Nanobody variants against a helical site on a DUF1090 protein

The site on this DUF1090 domain-containing protein from Gammaproteobacteria posed a problem of mixed chemistry. It was almost entirely helical, with small and hydrophobic residues lying close to glutamates and lysines. A binder has to cover the nonpolar parts of such a surface while compensating any charged group that it takes out of water. All the structures and outcomes described here came from computational prediction, and none was measured.

The target sequence was: MLATTVVQAAGAEKGCMLKQQQIQKEIDYAKNYGNSYKQKGLETALANVKEHCTEASLKQEINEKIAEKQQKVNERESELKEAQANGDAKKIAKKQKKLLSAQQELDEAKKELSTYF

The starting nanobody was: QVQLVESGGGLVQAGGSLRLSCAASGLTVSSYAMAWFRRAPGKEREFVAAIRQYGGRTYYADSVKGRFTISRDHAKNTVSLQMNSLRPEDTAVYYCAAEEFAFAAGISRPSIYSYWGQGTRVTVSA

Co-folded model of the target and the binder:
Amino acid sequence: MLATTVVQAAGAEKGCMLKQQQIQKEIDYAKNYGNSYKQKGLETALANVKEHCTEASLKQEINEKIAEKQQKVNERESELKEAQANGDAKKIAKKQKKLLSAQQELDEAKKELSTYF
Amino acid sequence: QVQLVESGGGLVQAGGSLRLSCAASGLTVSSYAMAWFRRAPGKEREFVAAIRQYGGRTYYADSVKGRFTISRDHAKNTVSLQMNSLRPEDTAVYYCAAEEFAFAAGISRPSIYSYWGQGTRVTVSA
Repeated sequence: MLATTVVQAAGAEKGCMLKQQQIQKEIDYAKNYGNSYKQKGLETALANVKEHCTEASLKQEINEKIAEKQQKVNERESELKEAQANGDAKKIAKKQKKLLSAQQELDEAKKELSTYF
Repeated sequence: QVQLVESGGGLVQAGGSLRLSCAASGLTVSSYAMAWFRRAPGKEREFVAAIRQYGGRTYYADSVKGRFTISRDHAKNTVSLQMNSLRPEDTAVYYCAAEEFAFAAGISRPSIYSYWGQGTRVTVSA
């Protein structure tokens, strides 16, 4: 029965199925706001996920995102440290804001991993 | 709104070098797979190079491997293609392309890329 085989394969690709559902929600949103340019891009993305996504490839991508966001946080920490050493209050405030933004991006990437896995 | 603008094309003698740049707006280049494709007159669009979203893993067509290098600059929000040891057969219009949800499988297919630039012309004379 196709249903039994599909259930086994779908269970093995839970993260990719959730990703498809997320993209479909974004497509529906773009349609409701009449943003045909965004809608077309999301439809291409959905086709890419349906054809190419595997659990391993999705997990690898999210782990790579986390590593890159972590590197960005490290860079912002170094920039803030330098601004503090120079005593430039305006630069300190600017670098603090950039660091907070990088930390938020890192946190979001870590949440994405737990969302799919 | 996503926009990709290529620059750096021109005329160069065989054996020479050229660096193409793709300035992106409406997207962050680290979050997208970025690719270069080219089309010579009378030929189909050909994959040149890609760099994956996050982590920066790179892919090259066999015909350019070892001669071309794709890279990205997060501060300028650009993707570049360094082209060394140029040959007359590298003559083409070069296009920058972007896709947020790209996978290693299929990275070389034009159909997976949602966004495209207008192209920059490269001519390599003998």

Each step mutated the baseline, meaning the best nanobody so far, and was judged against it.

The first step, I112A in CDR3, left predicted affinity about the same. The isoleucine had rested against target N48 and hydrogen-bonded to it through the backbone. Alanine kept the bond and lost the packing, while binder A105 gained contact with target H52, which may have compensated. The baseline kept I112.

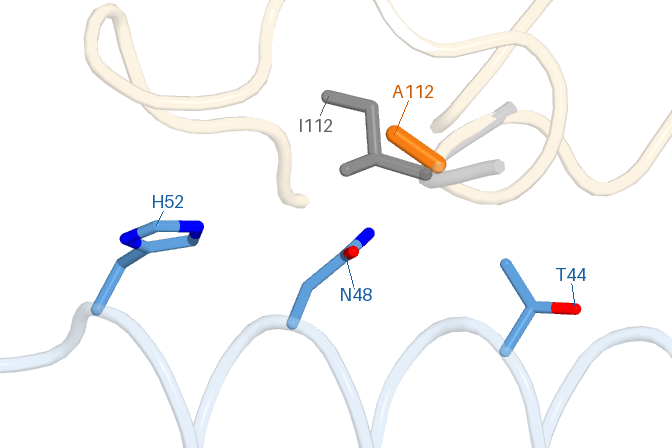
I112A is shown with target T44, N48 and H52, with the old side chain in gray, the new one in orange and target residues in blue. These views use one predicted model apiece and draw its polar contacts as dashes; the text goes by what most predictions agree on, which may be fewer bonds.

R52N in CDR2 was expected to reduce affinity sharply. The arginine had formed a salt bridge with target E61, and the variant could not be placed reliably on the target. Asparagine is shorter and neutral, so it probably offered neither the reach nor the charge for this acidic patch. R52 stayed.

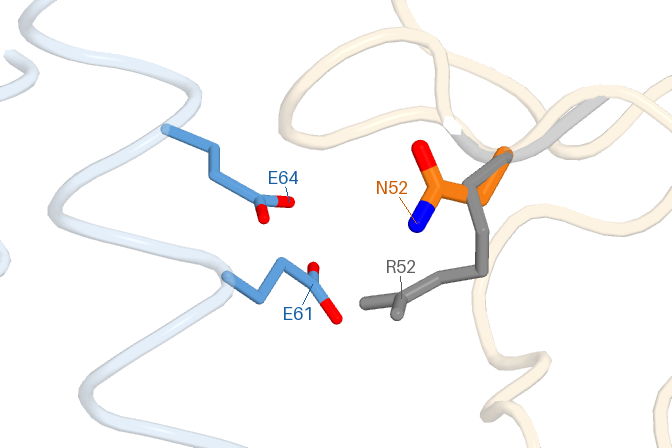
R52N is overlaid on the earlier design's pose, beside target E61 and E64.

F101W and S114T, made together in CDR3, underperformed badly in silico. F101 had nestled against target K19, I23, A45 and V49, with a backbone hydrogen bond to N48, and S114 had bonded to the backbone of target G41. No dependable complex emerged. Either the larger ring or the branched threonine might have crowded the interface, but their effects could not be separated, and both were dropped.

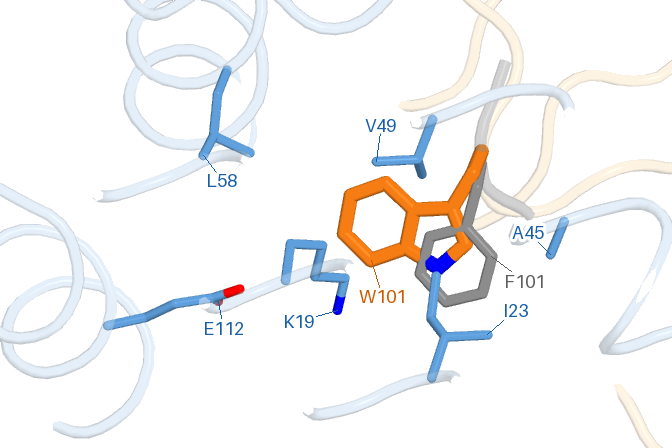
F101W is shown with target residues including K19, I23, A45, V49 and L58.

F101I was computed to be roughly neutral. Isoleucine held on to target I23 and A45 and the backbone bond to N48, but no longer reached K19 or V49. Binder S30 also lost its hydrogen bond to target E68, and binder R52 its salt bridge to target E61. An aromatic ring thus seemed dispensable here, although the baseline did not change.

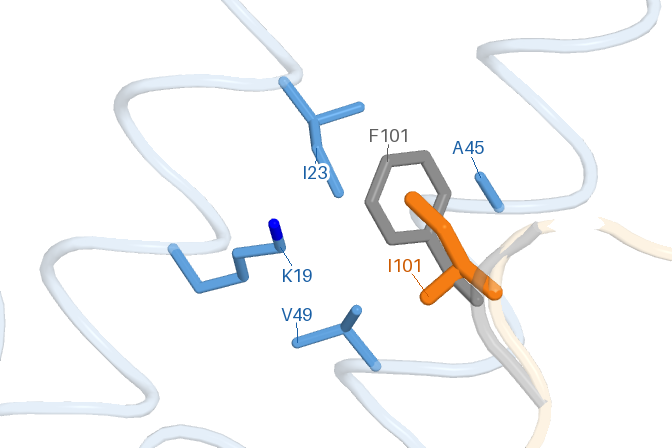
F101I is shown among target K19, I23, A45 and V49.

With F103Q in CDR3, the modelled interaction got much weaker. The phenylalanine had lain across target N48, V49, H52 and C53, and with glutamine the binding geometry became uncertain. A flexible polar amide was presumably a poor substitute for a flat hydrophobic face.

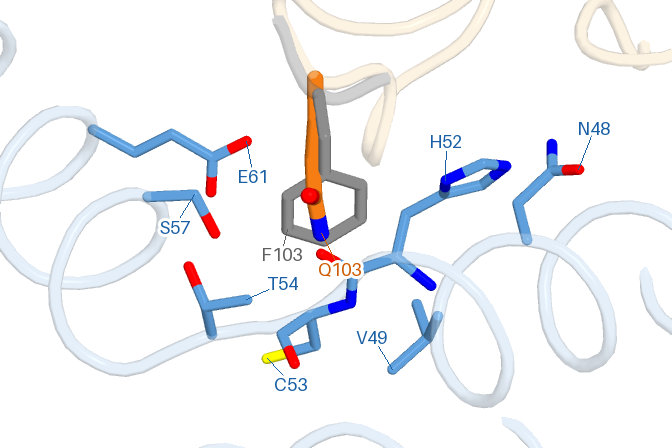
F103Q appears with target residues including N48, V49, H52 and C53.

F103S was expected to give a far weaker binder. Serine removed the ring that had covered the target from N48 to C53, and no convincing arrangement was found. A small hydroxyl group apparently filled that space no better than the amide had, so F103 remained.

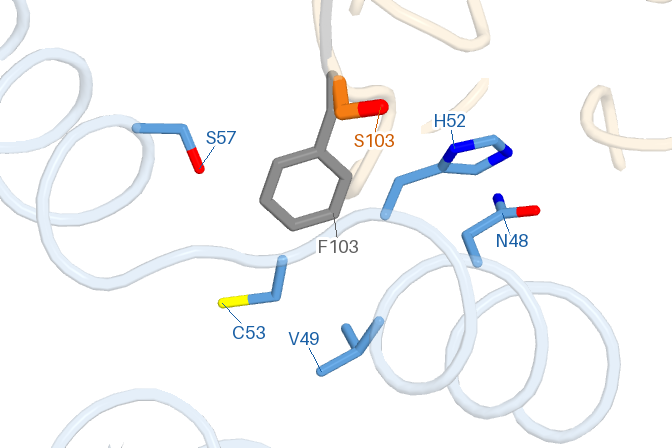
F103S is superimposed on the earlier design's pose, with target N48, V49, H52, C53 and S57.

F101L was expected to enhance affinity. Leucine kept the contact with target K19 and the backbone bond to N48, but exchanged I23, A45 and V49 for E61. Elsewhere, binder R52 gained a salt bridge to target E64, binder S30 and R72 lost their links to target E68, and binder F103 came away from target N48. Leucine branches farther from the backbone than isoleucine, and its shape may have let the nanobody settle differently against the helices. This variant became the baseline.

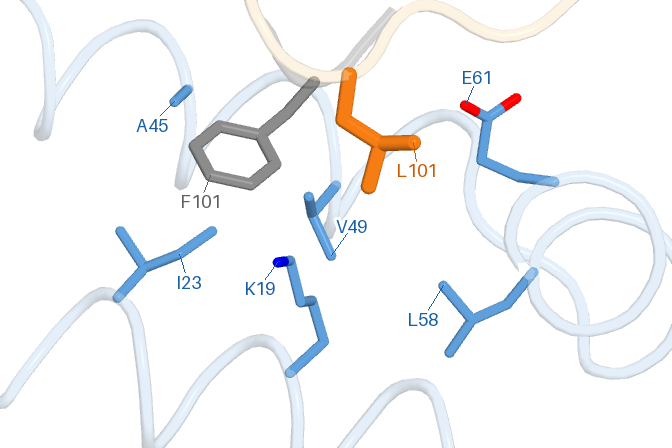
F101L is shown with target K19, I23, A45, V49, L58 and E61.

Y113D in CDR3 was computed to be strongly unfavorable. The tyrosine had only grazed target T44, so direct contacts did not explain why the variant lacked a well-defined position. The ring may have supported the conformation of the loop, or the new charge may have been poorly tolerated. Y113 was retained.

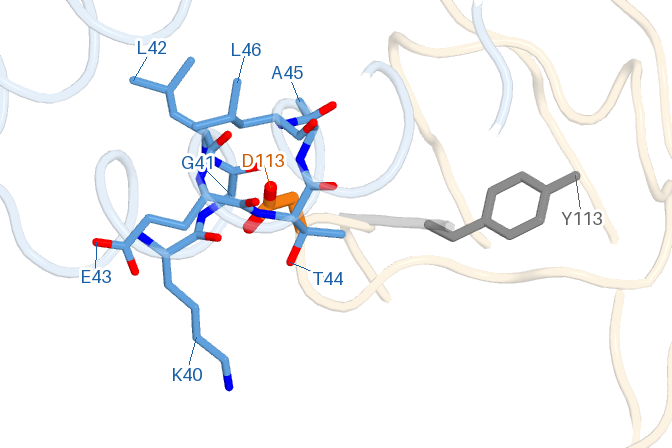
Y113D is laid onto the earlier design's pose, alongside target K40 through L46.

S114Q underperformed the baseline in silico and was set aside. Serine had hydrogen-bonded to the backbone of target G41 and sat against G41 and T44. Glutamine preserved both interactions with G41 but traded T44 for target A45. Losing T44 might have mattered, though so small a rearrangement gave no firm explanation.

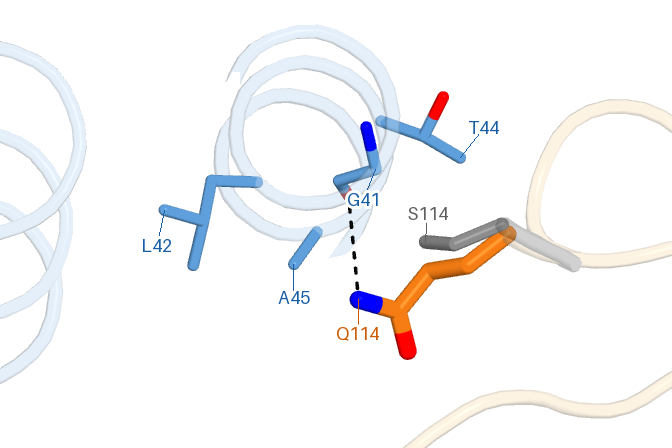
S114Q is shown next to target G41, L42, T44 and A45.

S114E made the modelled interaction far weaker. Where serine had fitted against target G41 and T44, glutamate yielded no trustworthy complex. It is close to glutamine in size, yet it fared worse against the same baseline, which suggested that negative charge was the additional liability.

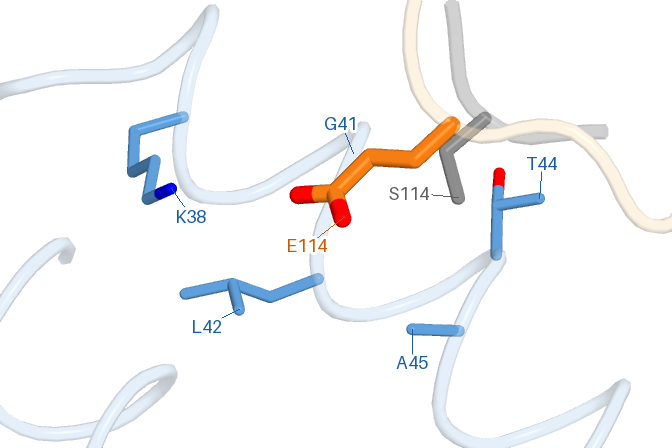
S114E appears beside target K38, G41, L42, T44 and A45.

G55S in CDR2 made no appreciable difference to expected affinity. The glycine's backbone hydrogen bond to target E68 gave way to a serine contact with target E64. Meanwhile, binder I112 gained a backbone bond to target N48 as binder L101 lost its own. These exchanges seemed to cancel, and the baseline stood.

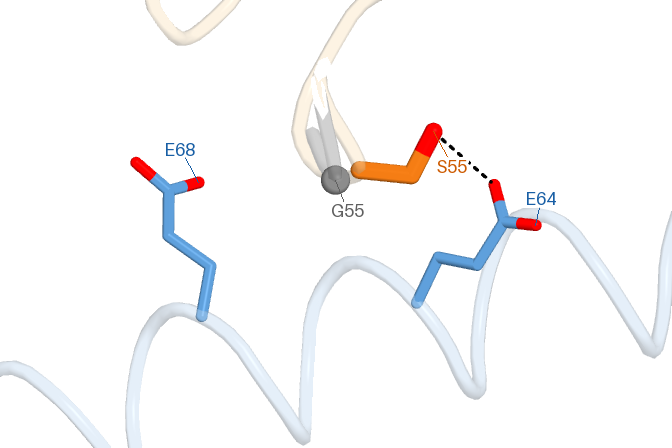
G55S is shown with target E64 and E68.

G55L and S114Q together outperformed the baseline in silico. L55 gave up the backbone bond to target E68 and lay along E64, A67 and E68. Q114 kept the bond to target G41 and touched G41, T44 and A45. Binder E99 also gained a hydrogen bond to target N48, while binder Y54 lost contact with target E64. Because S114Q alone had been unfavorable, the gain probably depended on the leucine, by itself or in concert with glutamine. Even an acidic helix offers nonpolar surface, here an alanine and the methylene groups of two glutamates. Both mutations were carried forward.

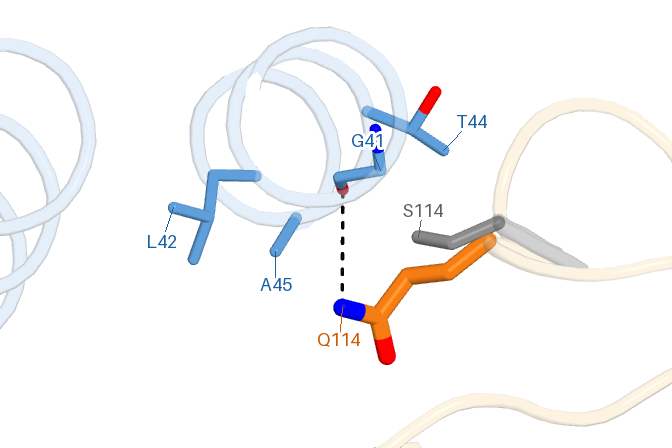
S114Q is shown facing target G41, L42, T44 and A45.

Y54F in CDR2 left the modelled interaction about as strong as before. Both rings leaned on target K65 and E68, suggesting that the tyrosine hydroxyl contributed little. The baseline kept Y54.

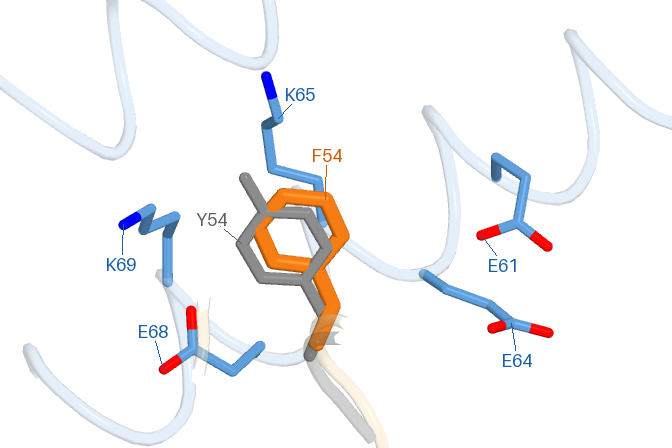
Y54F appears with target E61, E64, K65, E68 and K69.

Q114R was expected to produce a stronger binder, and it entered the baseline. Arginine stayed against target G41 and T44 but lost the hydrogen bond to G41 and the contact with A45. The bond from binder E99 to target N48 also disappeared. These losses did not account for the improvement. A preference for positive charge would fit the poor result with glutamate, although no salt bridge appeared.

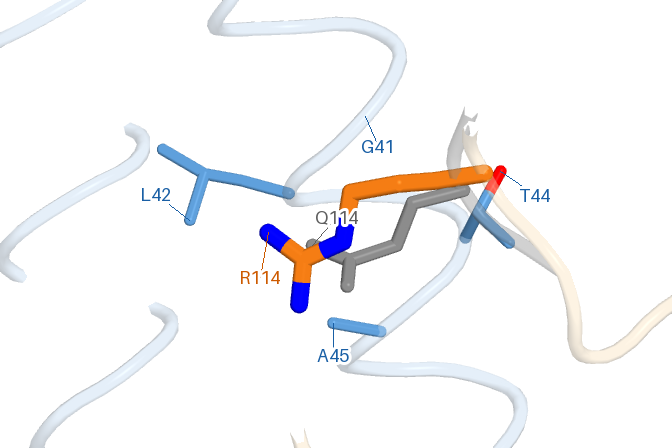
Q114R is shown beside target G41, L42, T44 and A45.

Y54V was computed to be highly unfavorable and was discarded. The tyrosine had covered target K65 and E68, whereas the valine variant could not be docked with any certainty. Since phenylalanine had been tolerated, the likely requirement was a broad ring able to reach those long side chains.

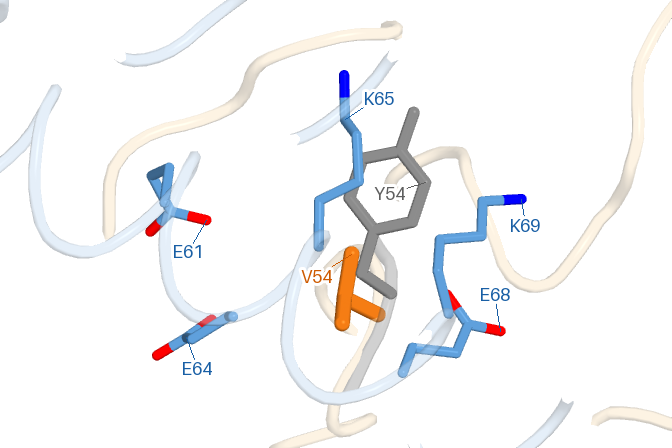
Y54V is shown among target E61, E64, K65, E68 and K69.

E99A in CDR3 was expected to reduce affinity greatly. The glutamate had only brushed target A45 and N48. Alanine made no persistent contact with the target, and binder L101 lost its contact with target K19. This hinted that E99 helped to position the loop, and it was left in place.

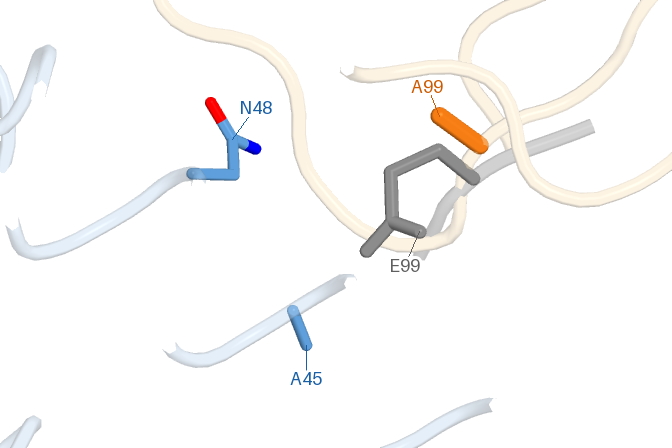
E99A appears near target A45 and N48.

F103N underperformed by a wide margin in silico. In this baseline the ring had rested on target V49, H52, C53 and S57, and asparagine left the complex poorly defined. As with glutamine and serine, the probable cost was lost hydrophobic coverage.

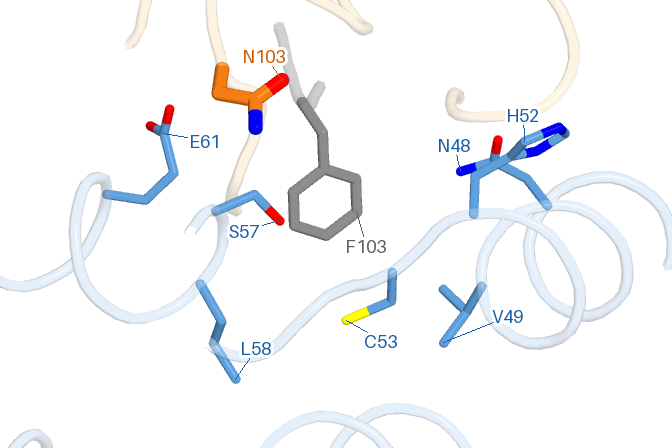
F103N is shown with target residues including V49, H52, C53 and S57.

With I112E, the modelled interaction became much weaker. Isoleucine had sat against target N48, and the glutamate variant found no reliable orientation. Alanine had been tolerated in the starting design, so the added charge seemed more to blame than the lost packing, perhaps through repulsion from nearby target E51. I112 was kept.

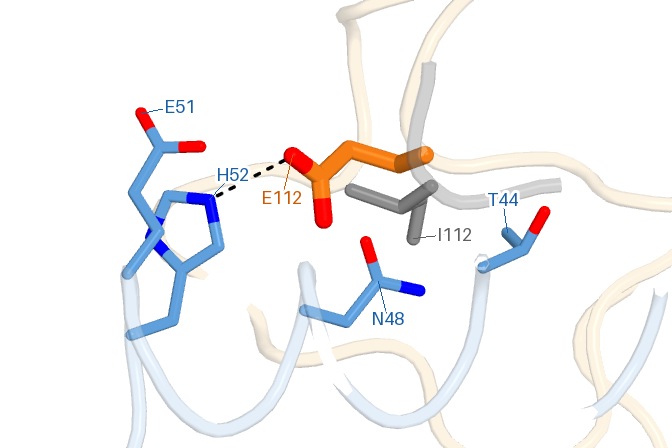
I112E is shown with target T44, N48, E51 and H52.

The best design overall carried G55L, F101L and S114R, the last by way of glutamine. It was expected to be a far stronger binder than the start, although confidence in its predicted interface was only moderate.

Its sequence was: QVQLVESGGGLVQAGGSLRLSCAASGLTVSSYAMAWFRRAPGKEREFVAAIRQYLGRTYYADSVKGRFTISRDHAKNTVSLQMNSLRPEDTAVYYCAAEELAFAAGISRPSIYRYWGQGTRVTVSA

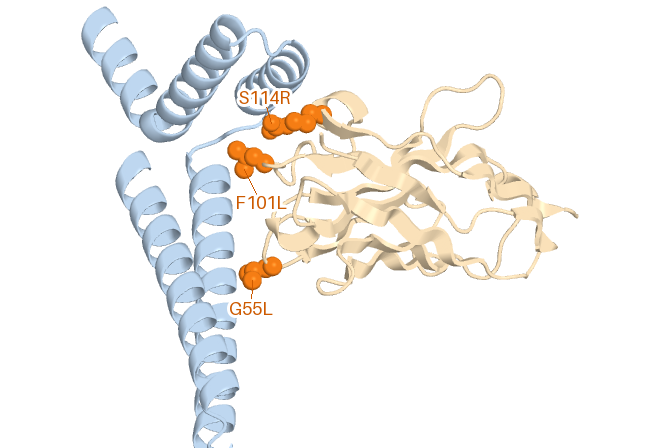
The whole final complex is shown with the target in pale blue, the binder in pale orange and the side chains that differ from the start as orange spheres.

Taken together, the predictions favored a CDR2 that met the target's acidic helix with both charge and nonpolar surface. That meant arginine at binder position 52 to pair with target E64, an aromatic ring at 54 against target K65 and E68, and probably leucine at 55 along target E64, A67 and E68. In CDR3, they favored leucine at 101 against target K19 and E61, phenylalanine at 103 over target V49, H52, C53 and S57, and arginine at 114 beside target G41 and T44. A nonpolar residue at 112 suited target N48, and binder Y115, which was never varied, rested on target Y37.

The predictions also favored keeping binder E99 and Y113 despite their slight contact with the target. The nanobody changes to avoid were a short neutral replacement for R52, loss of the ring at 54, polar residues at 103, tryptophan at 101 combined with threonine at 114, and acidic side chains at 112, 113 or 114.